# Shaping a nanobody against the Rv2175c winged helix domain

A phenylalanine sits in a short strand near the start of the target chain, an aromatic ring in a neighbourhood rich in arginines. The target is an Actinomycetes protein containing the winged helix-turn-helix (wHTH) domain of the DNA-binding protein Rv2175c, and the binder is a nanobody of 124 residues.

Target sequence: MSETTGQVRFLRVAAVATRIGASESKVRIMIRKKLIAAERDGERGMYLVPETECDRYLADRRARSAA

Starting nanobody: QVQLQESGGGLVQTGGSLRLSCKASGRTSSILTMAWSRQAPGKQREFVASINWRSGSTYYSGSVKGRFTVSRDNAKETVYLQMNDLKPEDSAVYYCAAIAHPPGLPSDILDLYWGRGTQVTVSS

Backbone model:
Amino acid sequence: MSETTGQVRFLRVAAVATRIGASESKVRIMIRKKLIAAERDGERGMYLVPETECDRYLADRRARSAA
Amino acid sequence: QVQLQESGGGLVQTGGSLRLSCKASGRTSSILTMAWSRQAPGKQREFVASINWRSGSTYYSGSVKGRFTVSRDNAKETVYLQMNDLKPEDSAVYYCAAIAHPPGLPSDILDLYWGRGTQVTVSS
Repeated sequence: MSETTGQVRFLRVAAVATRIGASESKVRIMIRKKLIAAERDGERGMYLVPETECDRYLADRRARSAA
Repeated sequence: QVQLQESGGGLVQTGGSLRLSCKASGRTSSILTMAWSRQAPGKQREFVASINWRSGSTYYSGSVKGRFTVSRDNAKETVYLQMNDLKPEDSAVYYCAAIAHPPGLPSDILDLYWGRGTQVTVSS
């Protein structure tokens, strides 16, 4: 049983797009292809992307460019 | 910045009712949506119900629709989950969550808070 409270920061698609330098359409495609992890806010809610997932994506992209 | 405290869990017979409460404190003016989720042992946490703070719109998972009602008391900064016609498969830890927009940041940035949960056990 978890008794720990918590907090996590999420970005909606528009903020993800700004953070990673892509269009909102491309972000939605990346989510559907599971290239960026996302959760939904409720049964029919919008995508919510953890801030740490955006950071992971950018780090992975930098690593591919350096390789 | 937002603290959540769930209460109202307990043991109840199949077909019975419980009402859960979630009191919000701290920077509650930033809250956009309150939600309930639940997690049974060995299962993934699942969405139960949510209520949009300003519009009052509610959303329910298919498994609880028609049996559970989420509501808010503005004066008490409290969200409720009325659970009727309870079944053994409703047994879980129920978590209250809040989605808030941090002041001074763009509206596309959201903080999710959750409480420590309250146990609901439905006996046969």

All the structures and outcomes here come from computer prediction, and none is a laboratory measurement. Residues are numbered sequentially along each chain, without an antibody numbering scheme. Each candidate is made from the current lead and compared with it. At first the lead is the starting nanobody, which has no reliable predicted position on the target.

## 1. Position 59

The first candidate changes Y to W at position 59, in the nanobody's CDR2, and scores level with the current lead. Tryptophan offers a broader ring and gives up tyrosine's hydroxyl, but neither version settles on the target. With no contacts to compare, there is little to learn about this position, and the change is set aside.

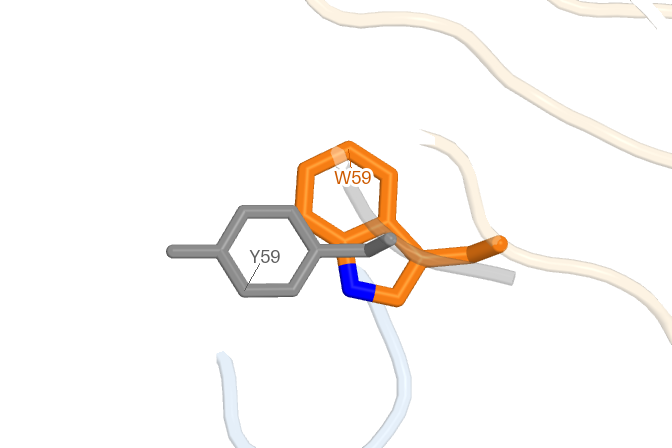
Y to W at position 59, with no target residue near enough to draw; close-ups show the old side chain in gray, the new in orange and target residues in blue. In every panel, a dashed line is a polar contact in that particular model; some don't hold up in repeat predictions, and the text doesn't count them.

## 2. Positions 105 and 113

Changing L to F at position 105 and Y to R at position 113, both in CDR3, gives a candidate that scores below the current lead. The loop gains an aromatic ring in one place and trades another for a positive charge. The binding mode is uncertain before and after, so contacts cannot explain the drop. Neither change is kept.

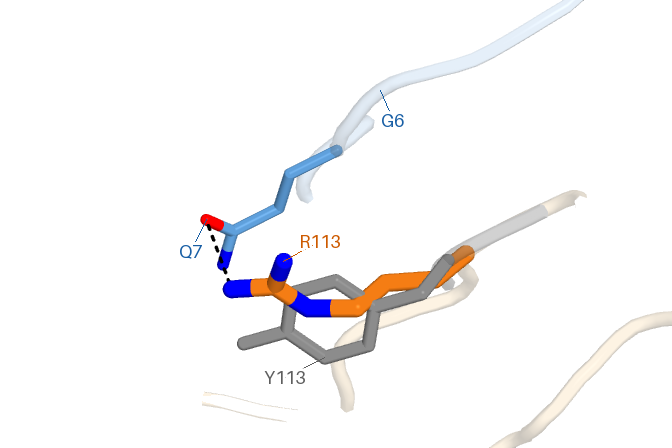
Y to R at position 113, with target residues G6 and Q7.

## 3. Position 109

With I to D at position 109, the candidate scores below the current lead. A hydrophobic CDR3 side chain becomes a short, acidic one. That might seem a natural match for a target with so many arginines, but no dependable docking emerges to show a pairing. I109 stays.

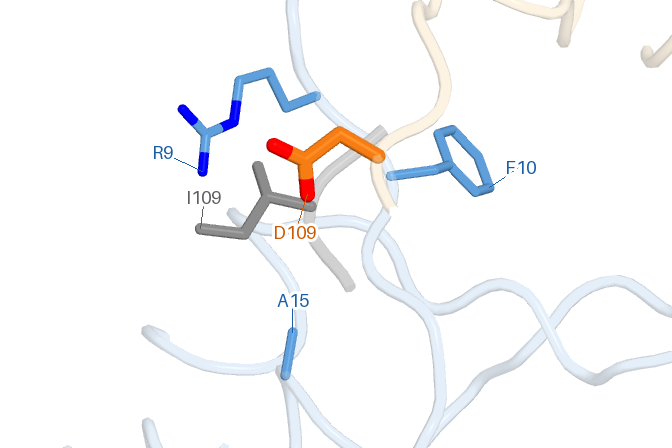
I to D at position 109, with target residues R9, F10 and A15.

## 4. Positions 105 and 109

This candidate makes L to V at position 105 and I to V at position 109, and it scores below the current lead. Both CDR3 side chains remain hydrophobic but lose a carbon. The nanobody's placement is still unresolved, so the cause is unclear, and the longer side chains are retained.

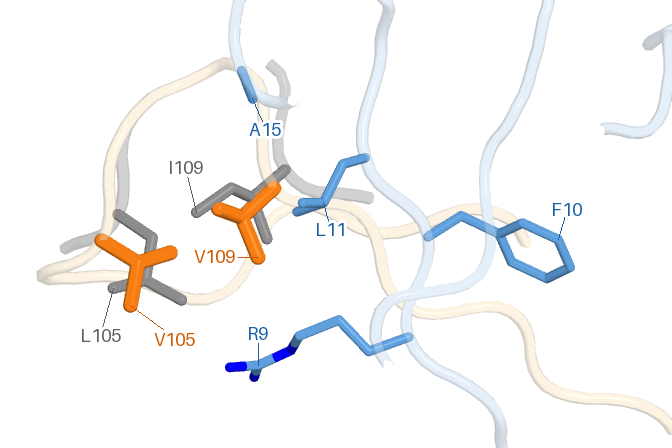
L to V at position 105 and I to V at position 109, with target residues R9, F10, L11 and A15.

## 5. Positions 109 and 112

Next come I to F at position 109 and L to V at position 112, which together score below the current lead. One CDR3 side chain grows and the other shrinks, again without a trustworthy complex to inspect. Aspartate, valine and phenylalanine at 109 have now all appeared in losing candidates, although only aspartate was tested alone. The lead is unchanged.

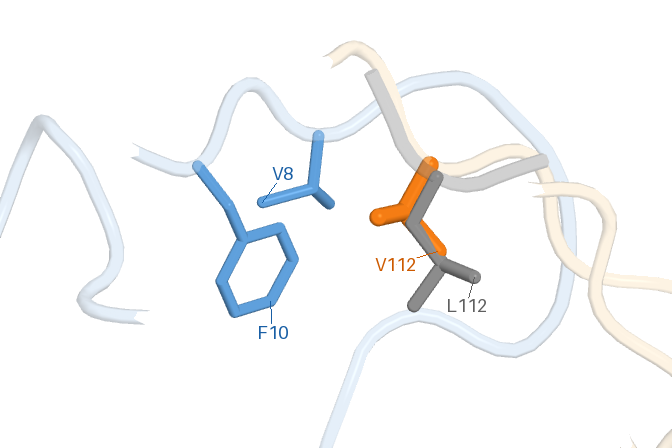
L to V at position 112, with target residues V8 and F10.

## 6. Position 33

In CDR1, T to V at position 33 scores about the same as the current lead. Valine has nearly the shape of threonine, with a methyl group replacing the hydroxyl. This small edit to the chemistry leaves the docking as uncertain as before, and T33 remains.

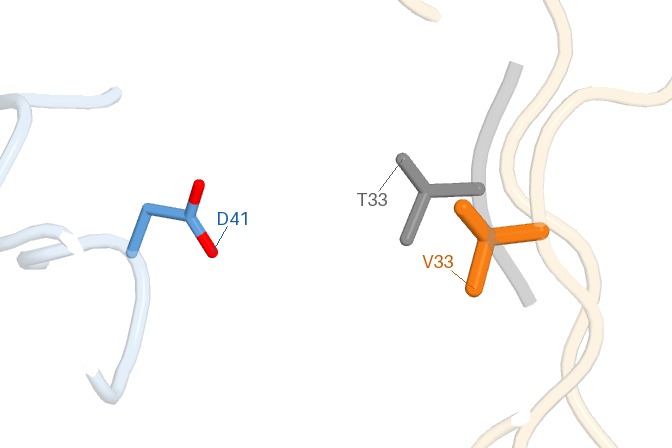
T to V at position 33, with target residue D41.

## 7. Positions 32 and 112

Pairing L to Y at position 32 in CDR1 with L to K at position 112 in CDR3 produces a candidate that scores above the current lead. Where there was no credible complex, there is now an interface to read. The nanobody's K112 makes a backbone hydrogen bond with target V8, lies against F10 and forms a salt bridge with E39.

Lysine suits this spot because its carbon chain can rest on an aromatic ring while its charged tip reaches an acid. Leucine could offer only the hydrophobic part. The nanobody's Y32 has no consistent target contact, so K112 looks like the likelier cause, though the changes were not tested separately. Both are carried forward.

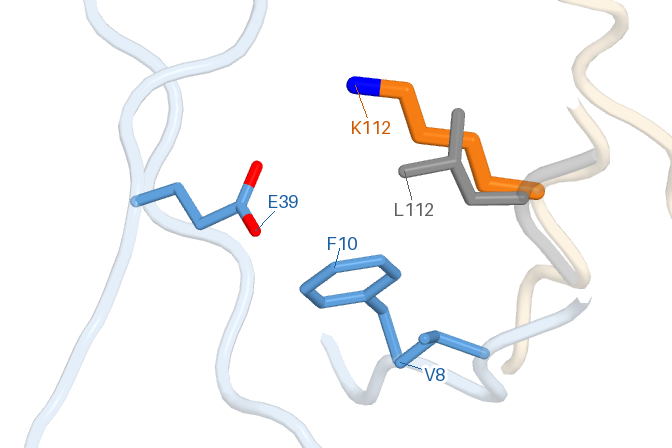
L to K at position 112, with target residues V8, F10 and E39.

## 8. Positions 105 and 108

A candidate with L to S at position 105 and D to F at position 108 scores far below the current lead. In the lead, L105 only grazes target R9, while D108 makes a backbone hydrogen bond with target R12 and sits against A15. After these CDR3 changes, the model can no longer place the nanobody reliably. A bulky ring may be hard to fit where the backbones come so close, but the lost leucine could also matter. Both changes are dropped.

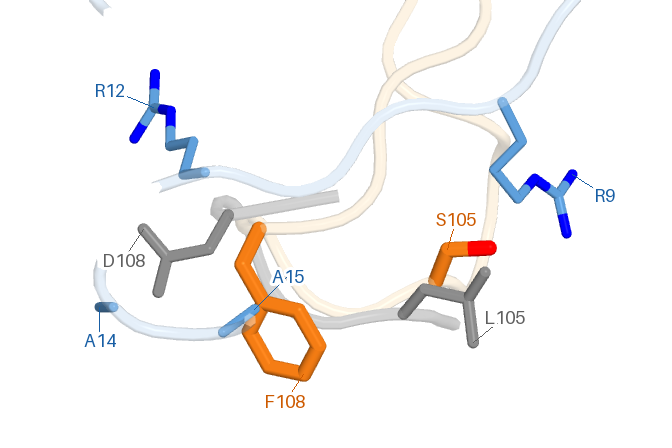
L to S at position 105 and D to F at position 108, with target residues R9, R12, A14 and A15.

## 9. Positions 32 and 111

The combination of Y to W at position 32 and D to I at position 111 scores on a par with the current lead. The nanobody's W32 reaches target R12, where tyrosine had no regular partner. In CDR3, I111 gives up aspartate's salt bridge with target R9 and instead rests against Q7 and R9.

The whole nanobody also shifts. Its framework F47 meets target D41, and its D108 loses the backbone bond with R12 while gaining contact with L11 and a salt bridge with R19. The gains and losses seem to cancel, and the lead keeps Y32 and D111.

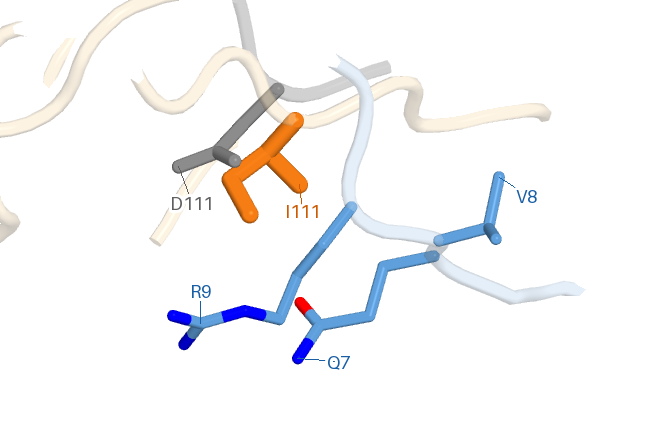
D to I at position 111, with target residues Q7, V8 and R9.

## 10. Position 55

S to G at position 55 leaves the candidate scoring much like the current lead. Neither residue at this CDR2 position holds a contact with the target, which probably explains why removing the side chain matters so little. The serine stays.

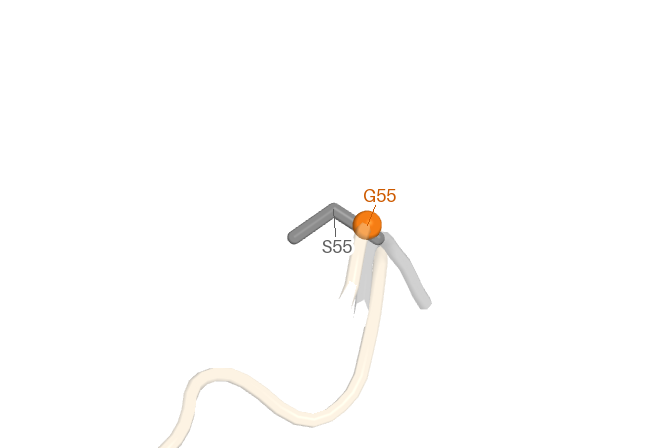
S to G at position 55, with no target residue near enough to draw.

## 11. Positions 107 and 111

Here the changes are S to G at position 107 and D to T at position 111, and the result scores below the current lead. The lead's S107 has no lasting target contact, but its D111 pairs with target R9. The candidate loses its well-defined docking.

Neutral threonine cannot make that salt bridge, and it has less hydrophobic surface to offer in return than the isoleucine in candidate 9. That is a plausible cause, although glycine may also loosen CDR3. Neither change goes forward.

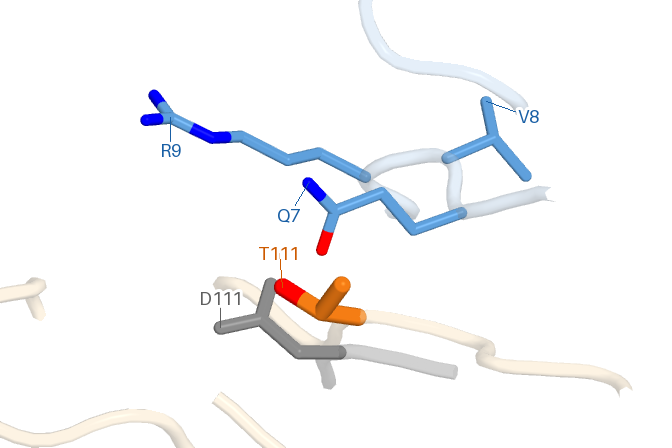
D to T at position 111, with target residues Q7, V8 and R9.

## 12. Positions 107 and 108

With S to Y at position 107 and D to I at position 108, the candidate scores below the current lead. A serine without a target partner becomes a large ring, and the aspartate beside target R12 and A15 becomes branched and hydrophobic. The predicted arrangement turns uncertain. As in candidate 8, crowding at 108 is a possible reason, but again a second change clouds the comparison. The lead stands.

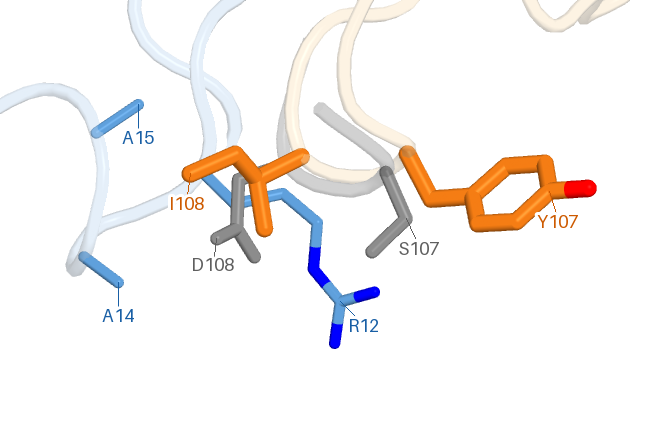
S to Y at position 107 and D to I at position 108, with target residues R12, A14 and A15.

## 13. Positions 102 and 110

Changing P to D at position 102 and L to N at position 110 makes a candidate that scores far below the current lead. The lead's P102 just brushes target R9, while its L110 forms a backbone hydrogen bond with F10 and leans on R12. No reliable complex survives the changes.

Asparagine is a poor substitute for leucine against the carbon portion of an arginine side chain, and losing proline removes a restraint on the shape of CDR3. Either or both could be responsible, and both changes are discarded.

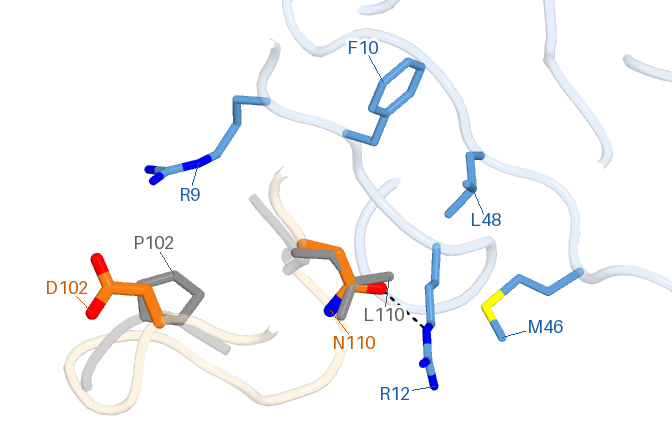
P to D at position 102 and L to N at position 110, with target residues R9, F10, R12, M46 and L48.

## 14. Position 99

On its own, I to Y at position 99 scores above the current lead. Isoleucine at this CDR3 position makes only glancing contact with target D41. Tyrosine sits against D41 and L48 and forms a hydrogen bond with E39. Its longer reach and its mix of ring and hydroxyl appear to suit a patch where acidic and hydrophobic residues lie together. Y99 joins the lead.

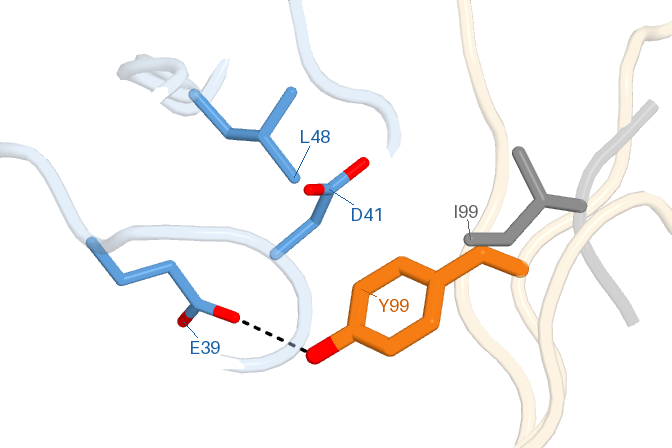
I to Y at position 99, with target residues E39, D41 and L48.

## 15. Positions 107 and 110

The candidate carrying S to Q at position 107 and L to F at position 110 scores below the current lead. In the lead, S107 now lightly touches target R12, a contact glutamine does not keep. The nanobody's F110 does what L110 did, bonding to the backbone of target F10 and lying against R12 and L48. Such similar contacts do not really explain the decline. S107 and L110 are retained.

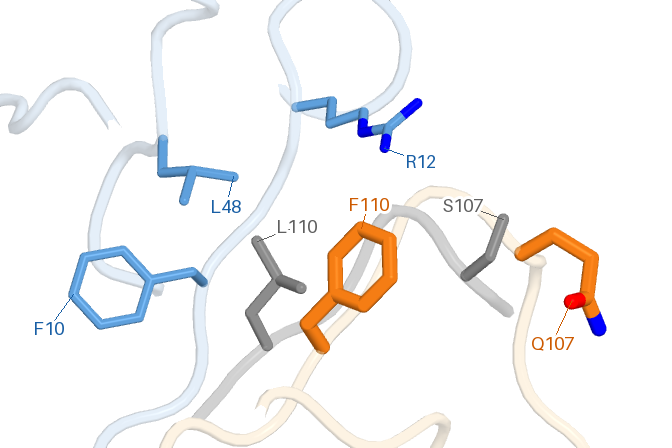
S to Q at position 107 and L to F at position 110, with target residues F10, R12 and L48.

## 16. Position 108

D to G at position 108, made alone, scores above the current lead. Glycine keeps the backbone hydrogen bond with target R12 while giving up the aspartate's packing against R12 and A15. Other contacts rearrange. The nanobody's Y32 gains target M46, its F47 moves from target E43 to D41, its Y99 exchanges D41 for F10, and its L110 loses L48.

The useful part of position 108 therefore seems to be its backbone. Glycine may give the loop room or flexibility to settle, which would also fit the poorer candidates with phenylalanine or isoleucine here. G108 is carried forward.

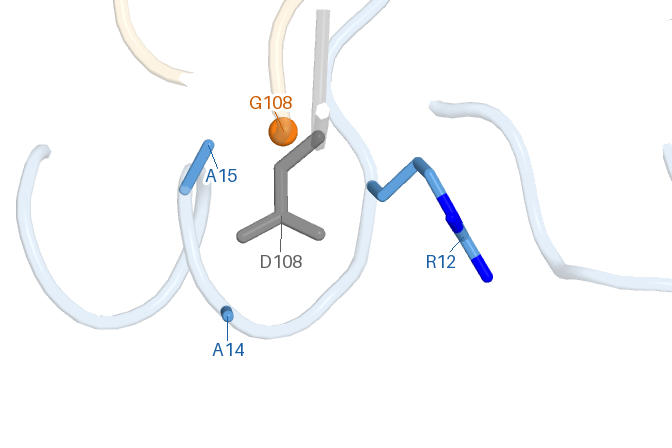
D to G at position 108, with target residues R12, A14 and A15.

## 17. Positions 50 and 112

Together, S to H at position 50 in CDR2 and K to R at position 112 score above the current lead. The nanobody's H50, like the serine before it, touches and hydrogen bonds with target D41. Its R112 preserves lysine's backbone bond with V8, contact with F10 and salt bridge with E39. Elsewhere, the nanobody's D111 gains packing against target R9 and its W114 loses touch with V8.

The changed residues keep the same partners, so the contacts alone do not account for the gain. Histidine's ring and arginine's broad, flat charged group may simply fit those partners better, with neither deserving sole credit. Both are kept.

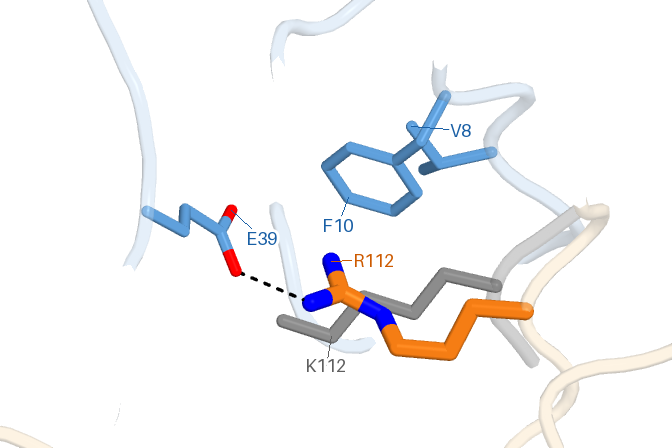
K to R at position 112, with target residues V8, F10 and E39.

## What this target wants

Candidate 17 is the best design overall, scoring far above the starting nanobody with a confidently predicted interface. It differs from the start by Y32, H50, Y99, G108 and R112.

Final nanobody: QVQLQESGGGLVQTGGSLRLSCKASGRTSSIYTMAWSRQAPGKQREFVAHINWRSGSTYYSGSVKGRFTVSRDNAKETVYLQMNDLKPEDSAVYYCAAYAHPPGLPSGILDRYWGRGTQVTVSS

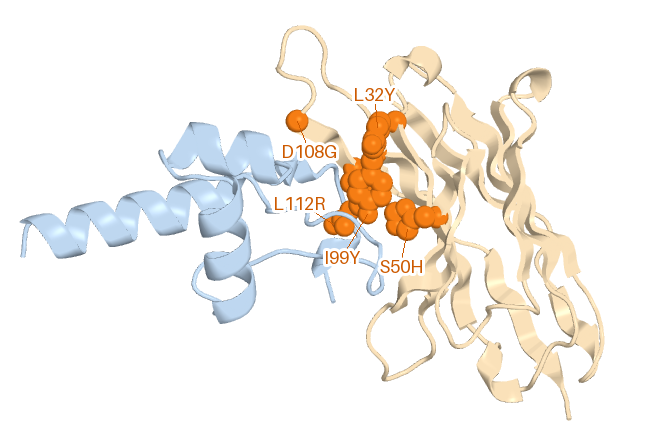
The whole final complex, with the target in pale blue, the nanobody in pale orange and the side chains that differ from the start as orange spheres.

The predictions favor a CDR3 that runs along the target's early strand, with the backbones of nanobody positions 108, 110 and 112 bonding to target R12, F10 and V8 respectively. They favor glycine at 108, leucine at 110 against target R12 and M46, and a long, positive side chain at 112 that can lie on F10 and reach E39. Target R9 is met by an acid at nanobody position 111 and by the hydrophobic P102 and I109, while Y113 rests against target Q7.

Around this core, the predictions favor rings. The nanobody's Y32 hydrogen bonds with target R12 and touches M46. Its Y99 lies against L48, although the earlier bond with E39 is not among the final contacts. Its H50 hydrogen bonds with D41, and its F47 and Y59 cover the target loop at D41, G42, R44 and G45.

The changes to avoid are less certain, since most came in pairs. The predictions lean against bulky hydrophobic residues at 108, asparagine or phenylalanine at 110, threonine at 111, and replacing P102 or I109. They also suggest that matching charges is not enough on this arginine-rich surface, since removing the acid at 108 improves the modelled design.